The target is a DUF5071 domain-containing protein from Hyphomicrobiales.

Target sequence: MIDVKGLIPRDKHDLDAVTTIQEAGYPAIAPILDELMEWTADGNWPVAHPLARFLSTLGRPIIEPVLRVLRGDDPTFKYFCLVTIVSALPVDVLKALESDLRRLAVNPSRWDKAEGVHEEAEAALLRLRS

Starting nanobody, numbered sequentially along the chain: EVQVVESGGGLVQPGGSLRLSCAASGFTFDVDDTSIAWYRQAPGNQHERVAIIFGQGFTFYPDSVKGRFTISRDNAKNTGYLQMNSLKSEDTAVYYCARRVSGSRGTPAKYYWGQGTQVTVSS

Predicted complex (target, then binder):
């Protein structure tokens, strides 16, 4: 009956879905990982913070979804991803993001800079150097 | 019609404090759909965000103001606040409140801006 696609939150308030996702864990939710990442695109959504917290625990599987955000065009999504998911990654996982973090820190777009994306990228890079 | 109005700016000595207010009228905000942010701009500089509070109450600050600035909201009064302590001359700027109303997934958010309030930190 319930497959993993049925776990995708139905709307921004679907906190029961987030609980079920947390209980199912990785790798069970691997087929819907991109959909779950998209539900973290707006920090105002009630599902966004608890889902981001869960996604930050996955280790290497979260690298490619995070890279897609950091390489995208949504500064608010980038900022939220940096302060919730990236900030919680272990250093060995964080290393996989290093070149993209350097790009954001050194060469931010105007909108990335206005949202503080460059400062959070610098904070992450500092963790790699210590 | 929608209005966002900042207040509380002024002239203050270094080390002083100010409290900015951001009052909105003309629409009802859904707490879950709305964040409040404060931006500042000094002459010749790009806007920078100095505080944001999301609908669920989470707050974030850049390192330049962390520990000195505190954003808060009173949803019953449809008002956001920025408490600024330990002010420095480099905090001198026009401060703007922005209200961001979130869209559905795939739909752009909508921004409402105030006109700005001047903060001057002068020895």
């Amino acid at each position: 009956m319930i497959d993993v696609k049925g776990l995708i939150p139905r709307d921004k308030h679907d906190l029961d879905a987030v609980t079920t996702i947390q209980e199912a864990g990785y790798p069970a939710i691997a087929p819907i990982l991109d959909e779950l990442m998209e539900w973290t695109a707006d920090g105002n959504w009630p599902v966004a913070h608890p889902l981001a917290r869960f996604l930050s625990t996955l280790g290497r599987p979260i690298i490619e979804p995070v890279l897609r955000v950091l390489r995208g065009d949504d500064p608010t999504f980038k900022y939220f991803c940096l302060v919730t998911i990236v900030s919680a990654l272990p250093v060995d996982v964080l290393k996989a993001l290093e070149s993209d973090l350097r790009r954001l820190a050194v060469n931010p777009s105007r909108w990335d800079k206005a949202e503080g994306v460059h400062e959070e990228a610098e904070a992450a890079l500092l963790r790699l150097r210590s | 019609e929608v209005q966002v109005v900042e207040s509380g700016g002024g002239l203050v000595q270094p080390g002083g404090s100010l409290r900015l207010s951001c009052a909105a009228s003309g629409f009802t905000f859904d707490v879950d759909d709305t964040s409040i942010a404060w931006y500042r701009q000094a002459p010749g500089n790009q806007h920078e965000r100095v505080a944001i509070i999301f609908g669920q109450g989470f707050t974030f600050y850049p390192d330049s103001v962390k520990g000195r600035f505190t954003i808060s909201r009173d949803n019953a009064k449809n008002t956001g606040y920025l408490q600024m302590n330990s002010l420095k001359s480099e905090d001198t700027a026009v401060y703007y409140c922005a209200r961001r109303v979130s869209g559905s997934r795939g739909t752009p958010a909508k921004y409402y801006w105030g006109q700005g309030t001047q903060v001057t930190v002068s020895s």

All structures and binding effects here are computed rather than measured, so experiments could tell a different story.

Round 1 makes R105->N in CDR3 of the starting design, our first reference, and is predicted to impair binding. Arginine lies against target W39 and W45, whereas asparagine finds no lasting contact, probably because it is too short and polar to cover those rings.

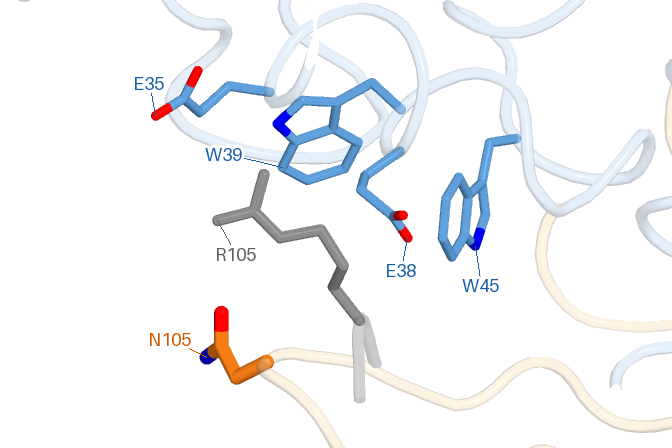
R105->N near target E35, E38, W39 and W45, with the old side chain gray, the new one orange and target residues blue. The close-ups each come from a single predicted structure, whose polar contacts are dashed; the text goes by what most predictions agree on, which may be fewer bonds.

Round 2 tries S104->Y, also in CDR3, which is computed to be unfavorable. Serine grazes target W45, and tyrosine only brushes target K12. Binder R105 meanwhile loses its packing on W45, suggesting that the added bulk disturbs the loop.

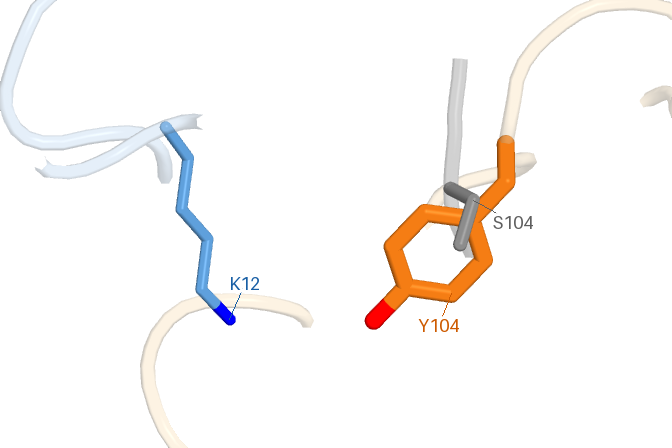
S104->Y beside target K12.

In round 3, the CDR3 edit S102->M is predicted to be deleterious. Serine hydrogen-bonds to target D42 and N44, and methionine has no hydroxyl to offer them. The variant cannot be placed reliably on the target, however, so the cause is uncertain.

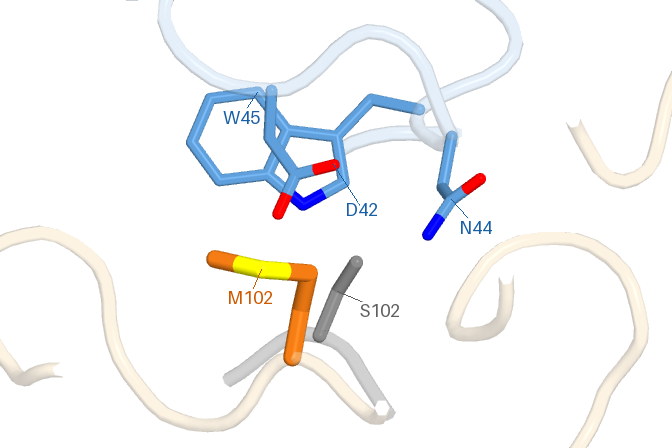
S102->M overlaid on the reference pose, with target D42, N44 and W45.

Round 4 combines F54->L in CDR2 with S104->Y and is expected to reduce affinity. Leucine keeps the contacts with target G43 and N44 and adds F80, while tyrosine now rests on target W39. Lost hydrogen bonds may outweigh this: binder D33 and S102 to target N44, and binder Q46 to target R110.

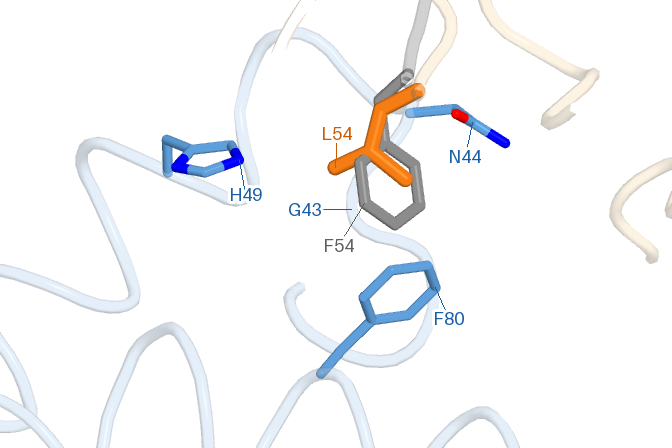
F54->L among target G43, N44, H49 and F80.

Round 5 pairs F58->S in CDR2 with R105->H, a combination predicted to be damaging. Histidine still covers target W39 and W45 and adds E38, but serine gives up the ring's packing on target H49. Binder D32 also leaves target H13. Neither edit can be blamed alone.

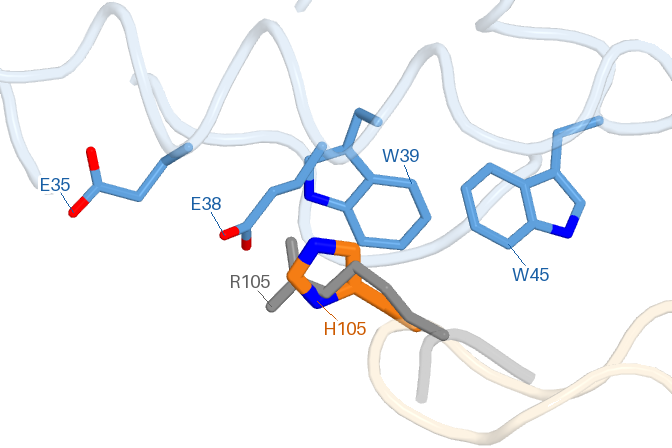
R105->H with target E35, E38, W39 and W45.

Round 6 brings T34->Y in CDR1 together with F54->L. This is predicted to improve binding greatly, and both edits enter the reference. Position 34 only skims target N44 either way, while leucine again adds a hydrophobic contact with target F80. A backbone hydrogen bond to N44 shifts from binder D33 to D32, and binder D63 gains one to target E119. The F80 contact is a plausible contributor, though this round cannot separate the edits.

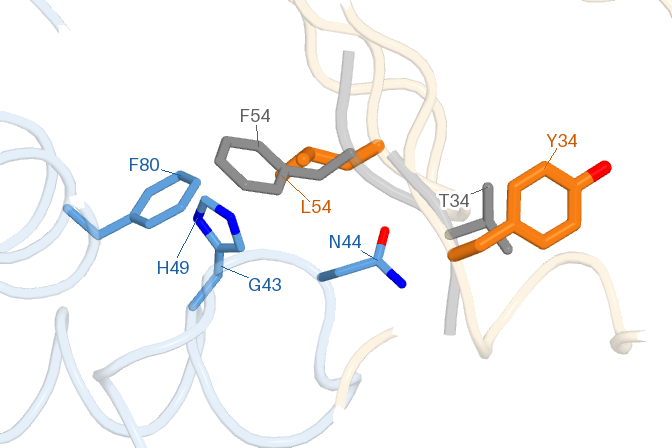
F54->L and T34->Y around target G43, N44, H49 and F80.

In round 7, F60->Y in CDR2 is computed to be favorable and is carried forward. The ring stays against target Y79, F80 and V83, and a hydrogen bond forms to target H49. The added hydroxyl apparently supplies a polar partner without sacrificing hydrophobic packing.

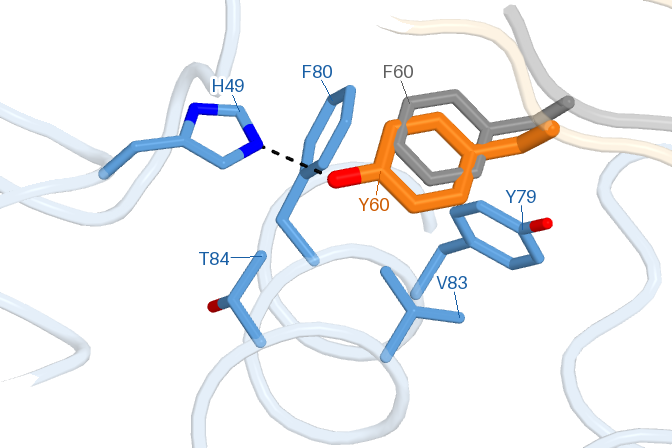
F60->Y with target H49, Y79, F80, V83 and T84.

Round 8 tests Y34->V with Q56->L in CDR2. The pair is predicted to be neutral, so the reference stays. Valine is as marginal at target N44 as tyrosine. Position 56 trades faint contact with target W45 and P46 for packing and a backbone hydrogen bond at N44, without evident payoff.

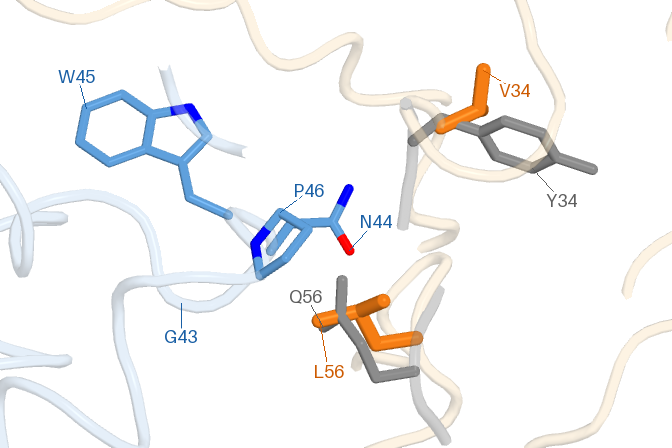
Q56->L and Y34->V near target G43, N44, W45 and P46.

Round 9's edit, R105->L, is predicted to be tolerated, with no gain to keep. In this reference, arginine lies across target E38, W39 and W45 and forms a salt bridge with E38. Leucine preserves the packing without the bridge, which suggests that covering this surface matters more than charge.

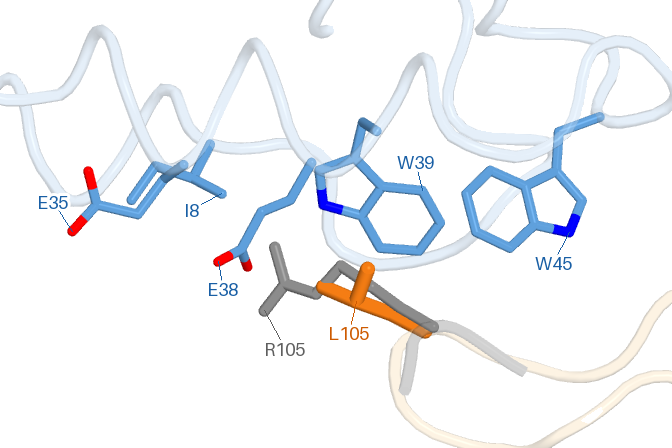
R105->L beside target E38, W39 and W45.

Round 10 introduces S35->R in CDR1 and S102->T, and is expected to reduce affinity sharply. Binder S35 hardly meets target N44, whereas arginine forms a salt bridge with target E115. Threonine keeps the hydrogen bond to target D42 but switches from N44 to W45. Elsewhere, binder G103 loses its backbone bond to W45, and binder H47 leaves target A114. The new contacts may come at the expense of overall fit.

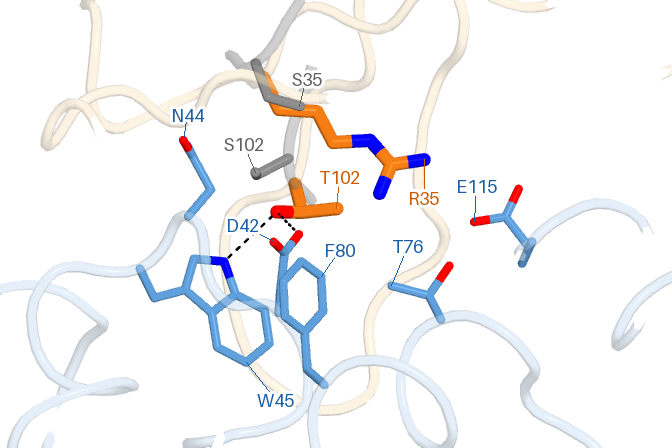
S102->T and S35->R with target D42, N44, W45 and E115.

In round 11, Y34->H plus R105->S is predicted to be strongly deleterious. Position 34 remains on the fringe of target N44. Serine retains target W39 but loses W45 and E38, salt bridge included. That fits a need for a substantial side chain at 105, although the histidine may contribute.

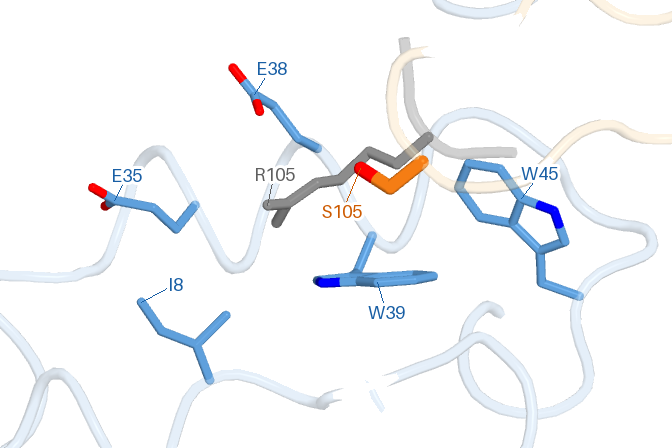
R105->S near target E38, W39 and W45.

Round 12 makes Y60->N in CDR2, which is computed to be highly unfavorable. Asparagine hydrogen-bonds to target Y79 and E120, but gives up the bond to H49 and the packing on F80 and V83. Binder F58 also comes away from H49. New polar contacts seem a poor substitute for a ring on this hydrophobic patch.

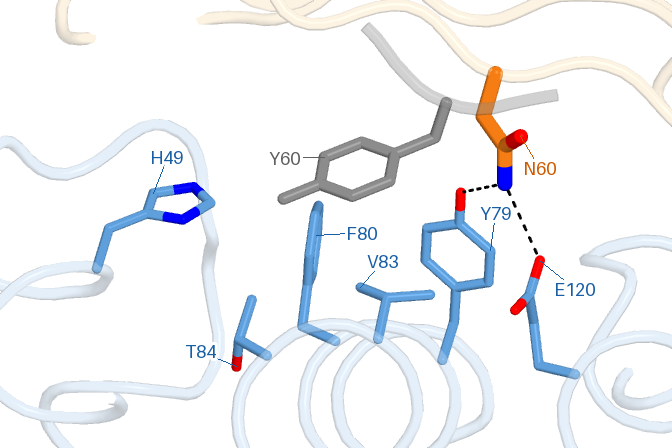
Y60->N among target H49, Y79, F80, V83 and E120.

Round 13 combines Y34->T with R105->L and is expected to leave affinity about unchanged. Leucine again covers target E38, W39 and W45, and threonine grazes target N44 as tyrosine does. Since R105->L alone is also neutral, restoring threonine appears to cost little, pointing to F54->L as the likelier source of round 6's gain.

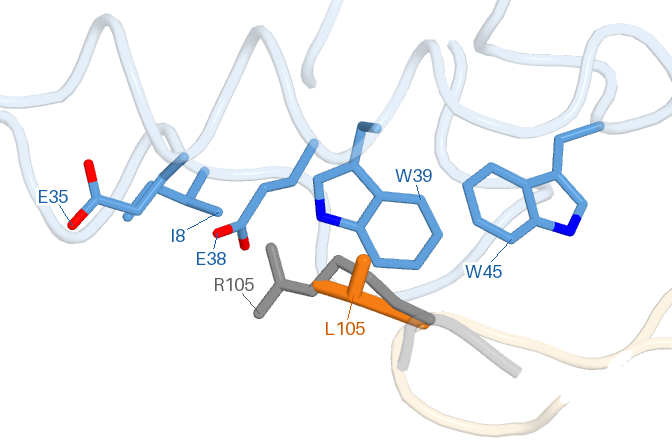
R105->L with target I8, E35, E38, W39 and W45.

Round 14 tries F58->S with S102->K, which is predicted to be tolerated but does not replace the reference. Position 58 loses target H49. Lysine exchanges serine's hydrogen bonds to target D42 and N44 for packing and a backbone bond at W45. The edits might offset each other, or each might matter little.

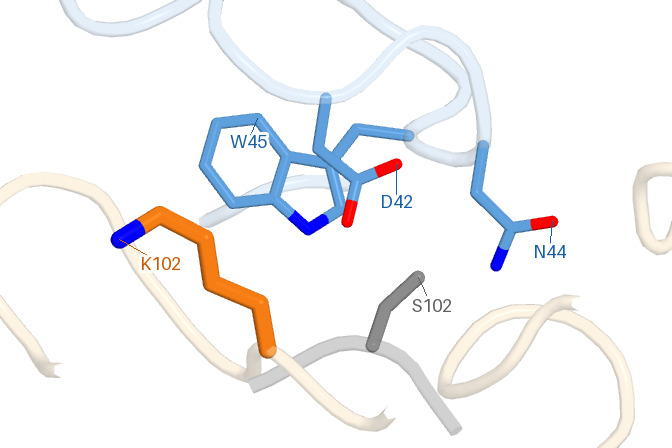
S102->K beside target D42, N44 and W45.

In round 15, F58->Y with G103->L in CDR3 is predicted to be beneficial, and both join the reference. Tyrosine keeps a ring against target H49. Leucine loses glycine's backbone bond to target W45 and only brushes K12 and W45, while binder S102 stops bonding to target D42 and N44. Binder D32 and Y39 gain packing on target P46 and E115, respectively, but the contacts do not clearly explain the improvement.

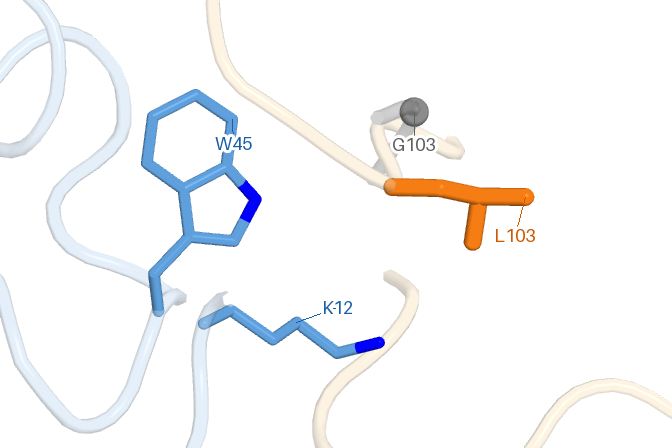
G103->L near target K12 and W45.

Round 16 pairs Y34->R with I52->F in CDR2 and is predicted to impair binding. Binder Y34 now makes a backbone hydrogen bond to target N44, which arginine loses. Phenylalanine engages target F80 more fully than isoleucine, but the packing just gained by binder D32 and Y39 disappears, perhaps outweighing that.

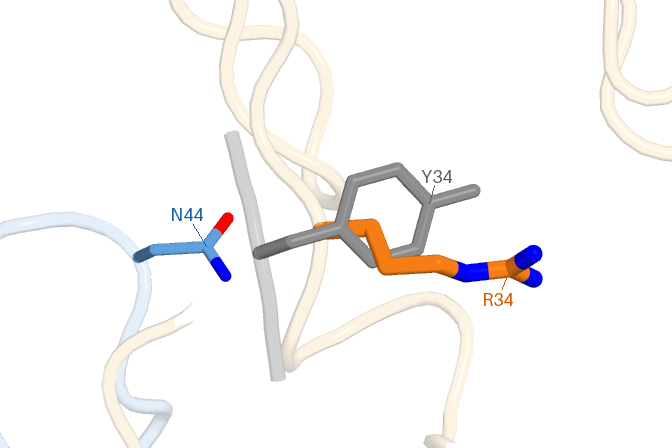
Y34->R beside target N44.

Round 17 makes D32->S in CDR1 and S104->P, together predicted to be severely damaging. Position 32 keeps its backbone bond to target N44 but leaves P46. Proline, like the serine it replaces, has little contact with target W45. Binder Y39 and D63 lose packing on target E115 and E119. Proline's rigid backbone could distort CDR3, but neither edit is isolated.

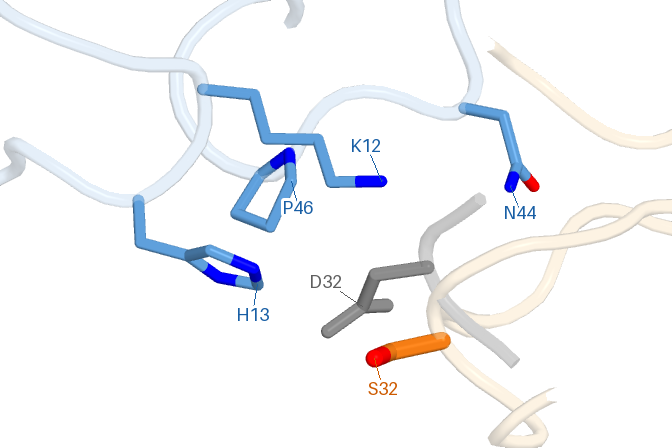
D32->S with target K12, H13, N44 and P46.

In round 18, V31->S in CDR1 with L54->Y is predicted to be neutral and is not kept. Position 31 stays peripheral to target N44. Tyrosine holds target G43 and N44 while swapping F80 for H49, possibly an even trade.

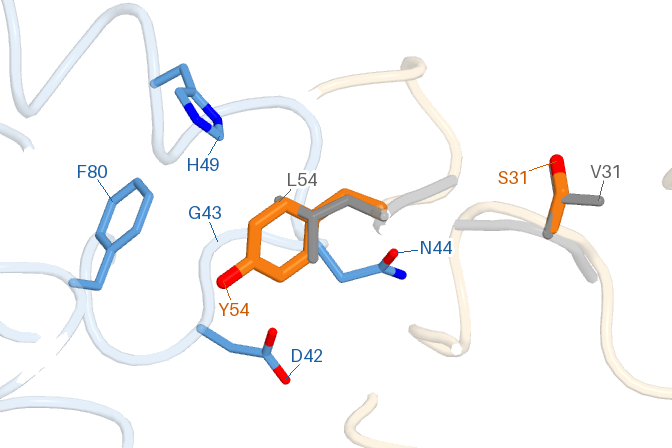
L54->Y and V31->S around target G43, N44, H49 and F80.

The best design overall is the round 15 reference, carrying T34->Y, F54->L, F58->Y, F60->Y and G103->L. It is predicted to bind far better than the start.

Final sequence: EVQVVESGGGLVQPGGSLRLSCAASGFTFDVDDYSIAWYRQAPGNQHERVAIILGQGYTYYPDSVKGRFTISRDNAKNTGYLQMNSLKSEDTAVYYCARRVSLSRGTPAKYYWGQGTQVTVSS

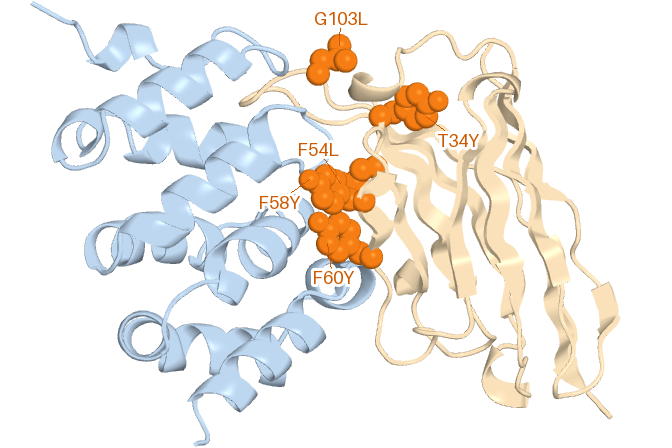
The whole final complex, with the target pale blue, the binder pale orange and side chains that differ from the start as orange spheres.

Against this target, the predictions favor an aromatic ring at binder position 60 on target Y79, F80 and V83, preferably tyrosine, which also bonds to H49. At binder 54, leucine suits the space between target G43, N44 and F80, with tyrosine apparently tolerated. Binder 105 does best with arginine or leucine covering target W39 and W45. Binder Y58 and L103 are favored as a pair.

The modelled interface also rests on backbone hydrogen bonds from CDR1 and CDR2 to target N44, and on salt bridges from binder D33, R49 and R100 to target K12, E115 and D42, respectively. Binder framework residues Y39, Q46 and H47 engage the target between R110 and E115. These salt-bridging and framework positions go untested by edits.

The predictions disfavor asparagine at binder 60, short polar residues at 105, methionine at 102 and tyrosine at 104. Histidine or arginine at 34, arginine at 35, serine at 32 and proline at 104 are suspect too, though only from paired edits. Added hydrogen bonds or salt bridges tend not to pay when established packing is lost.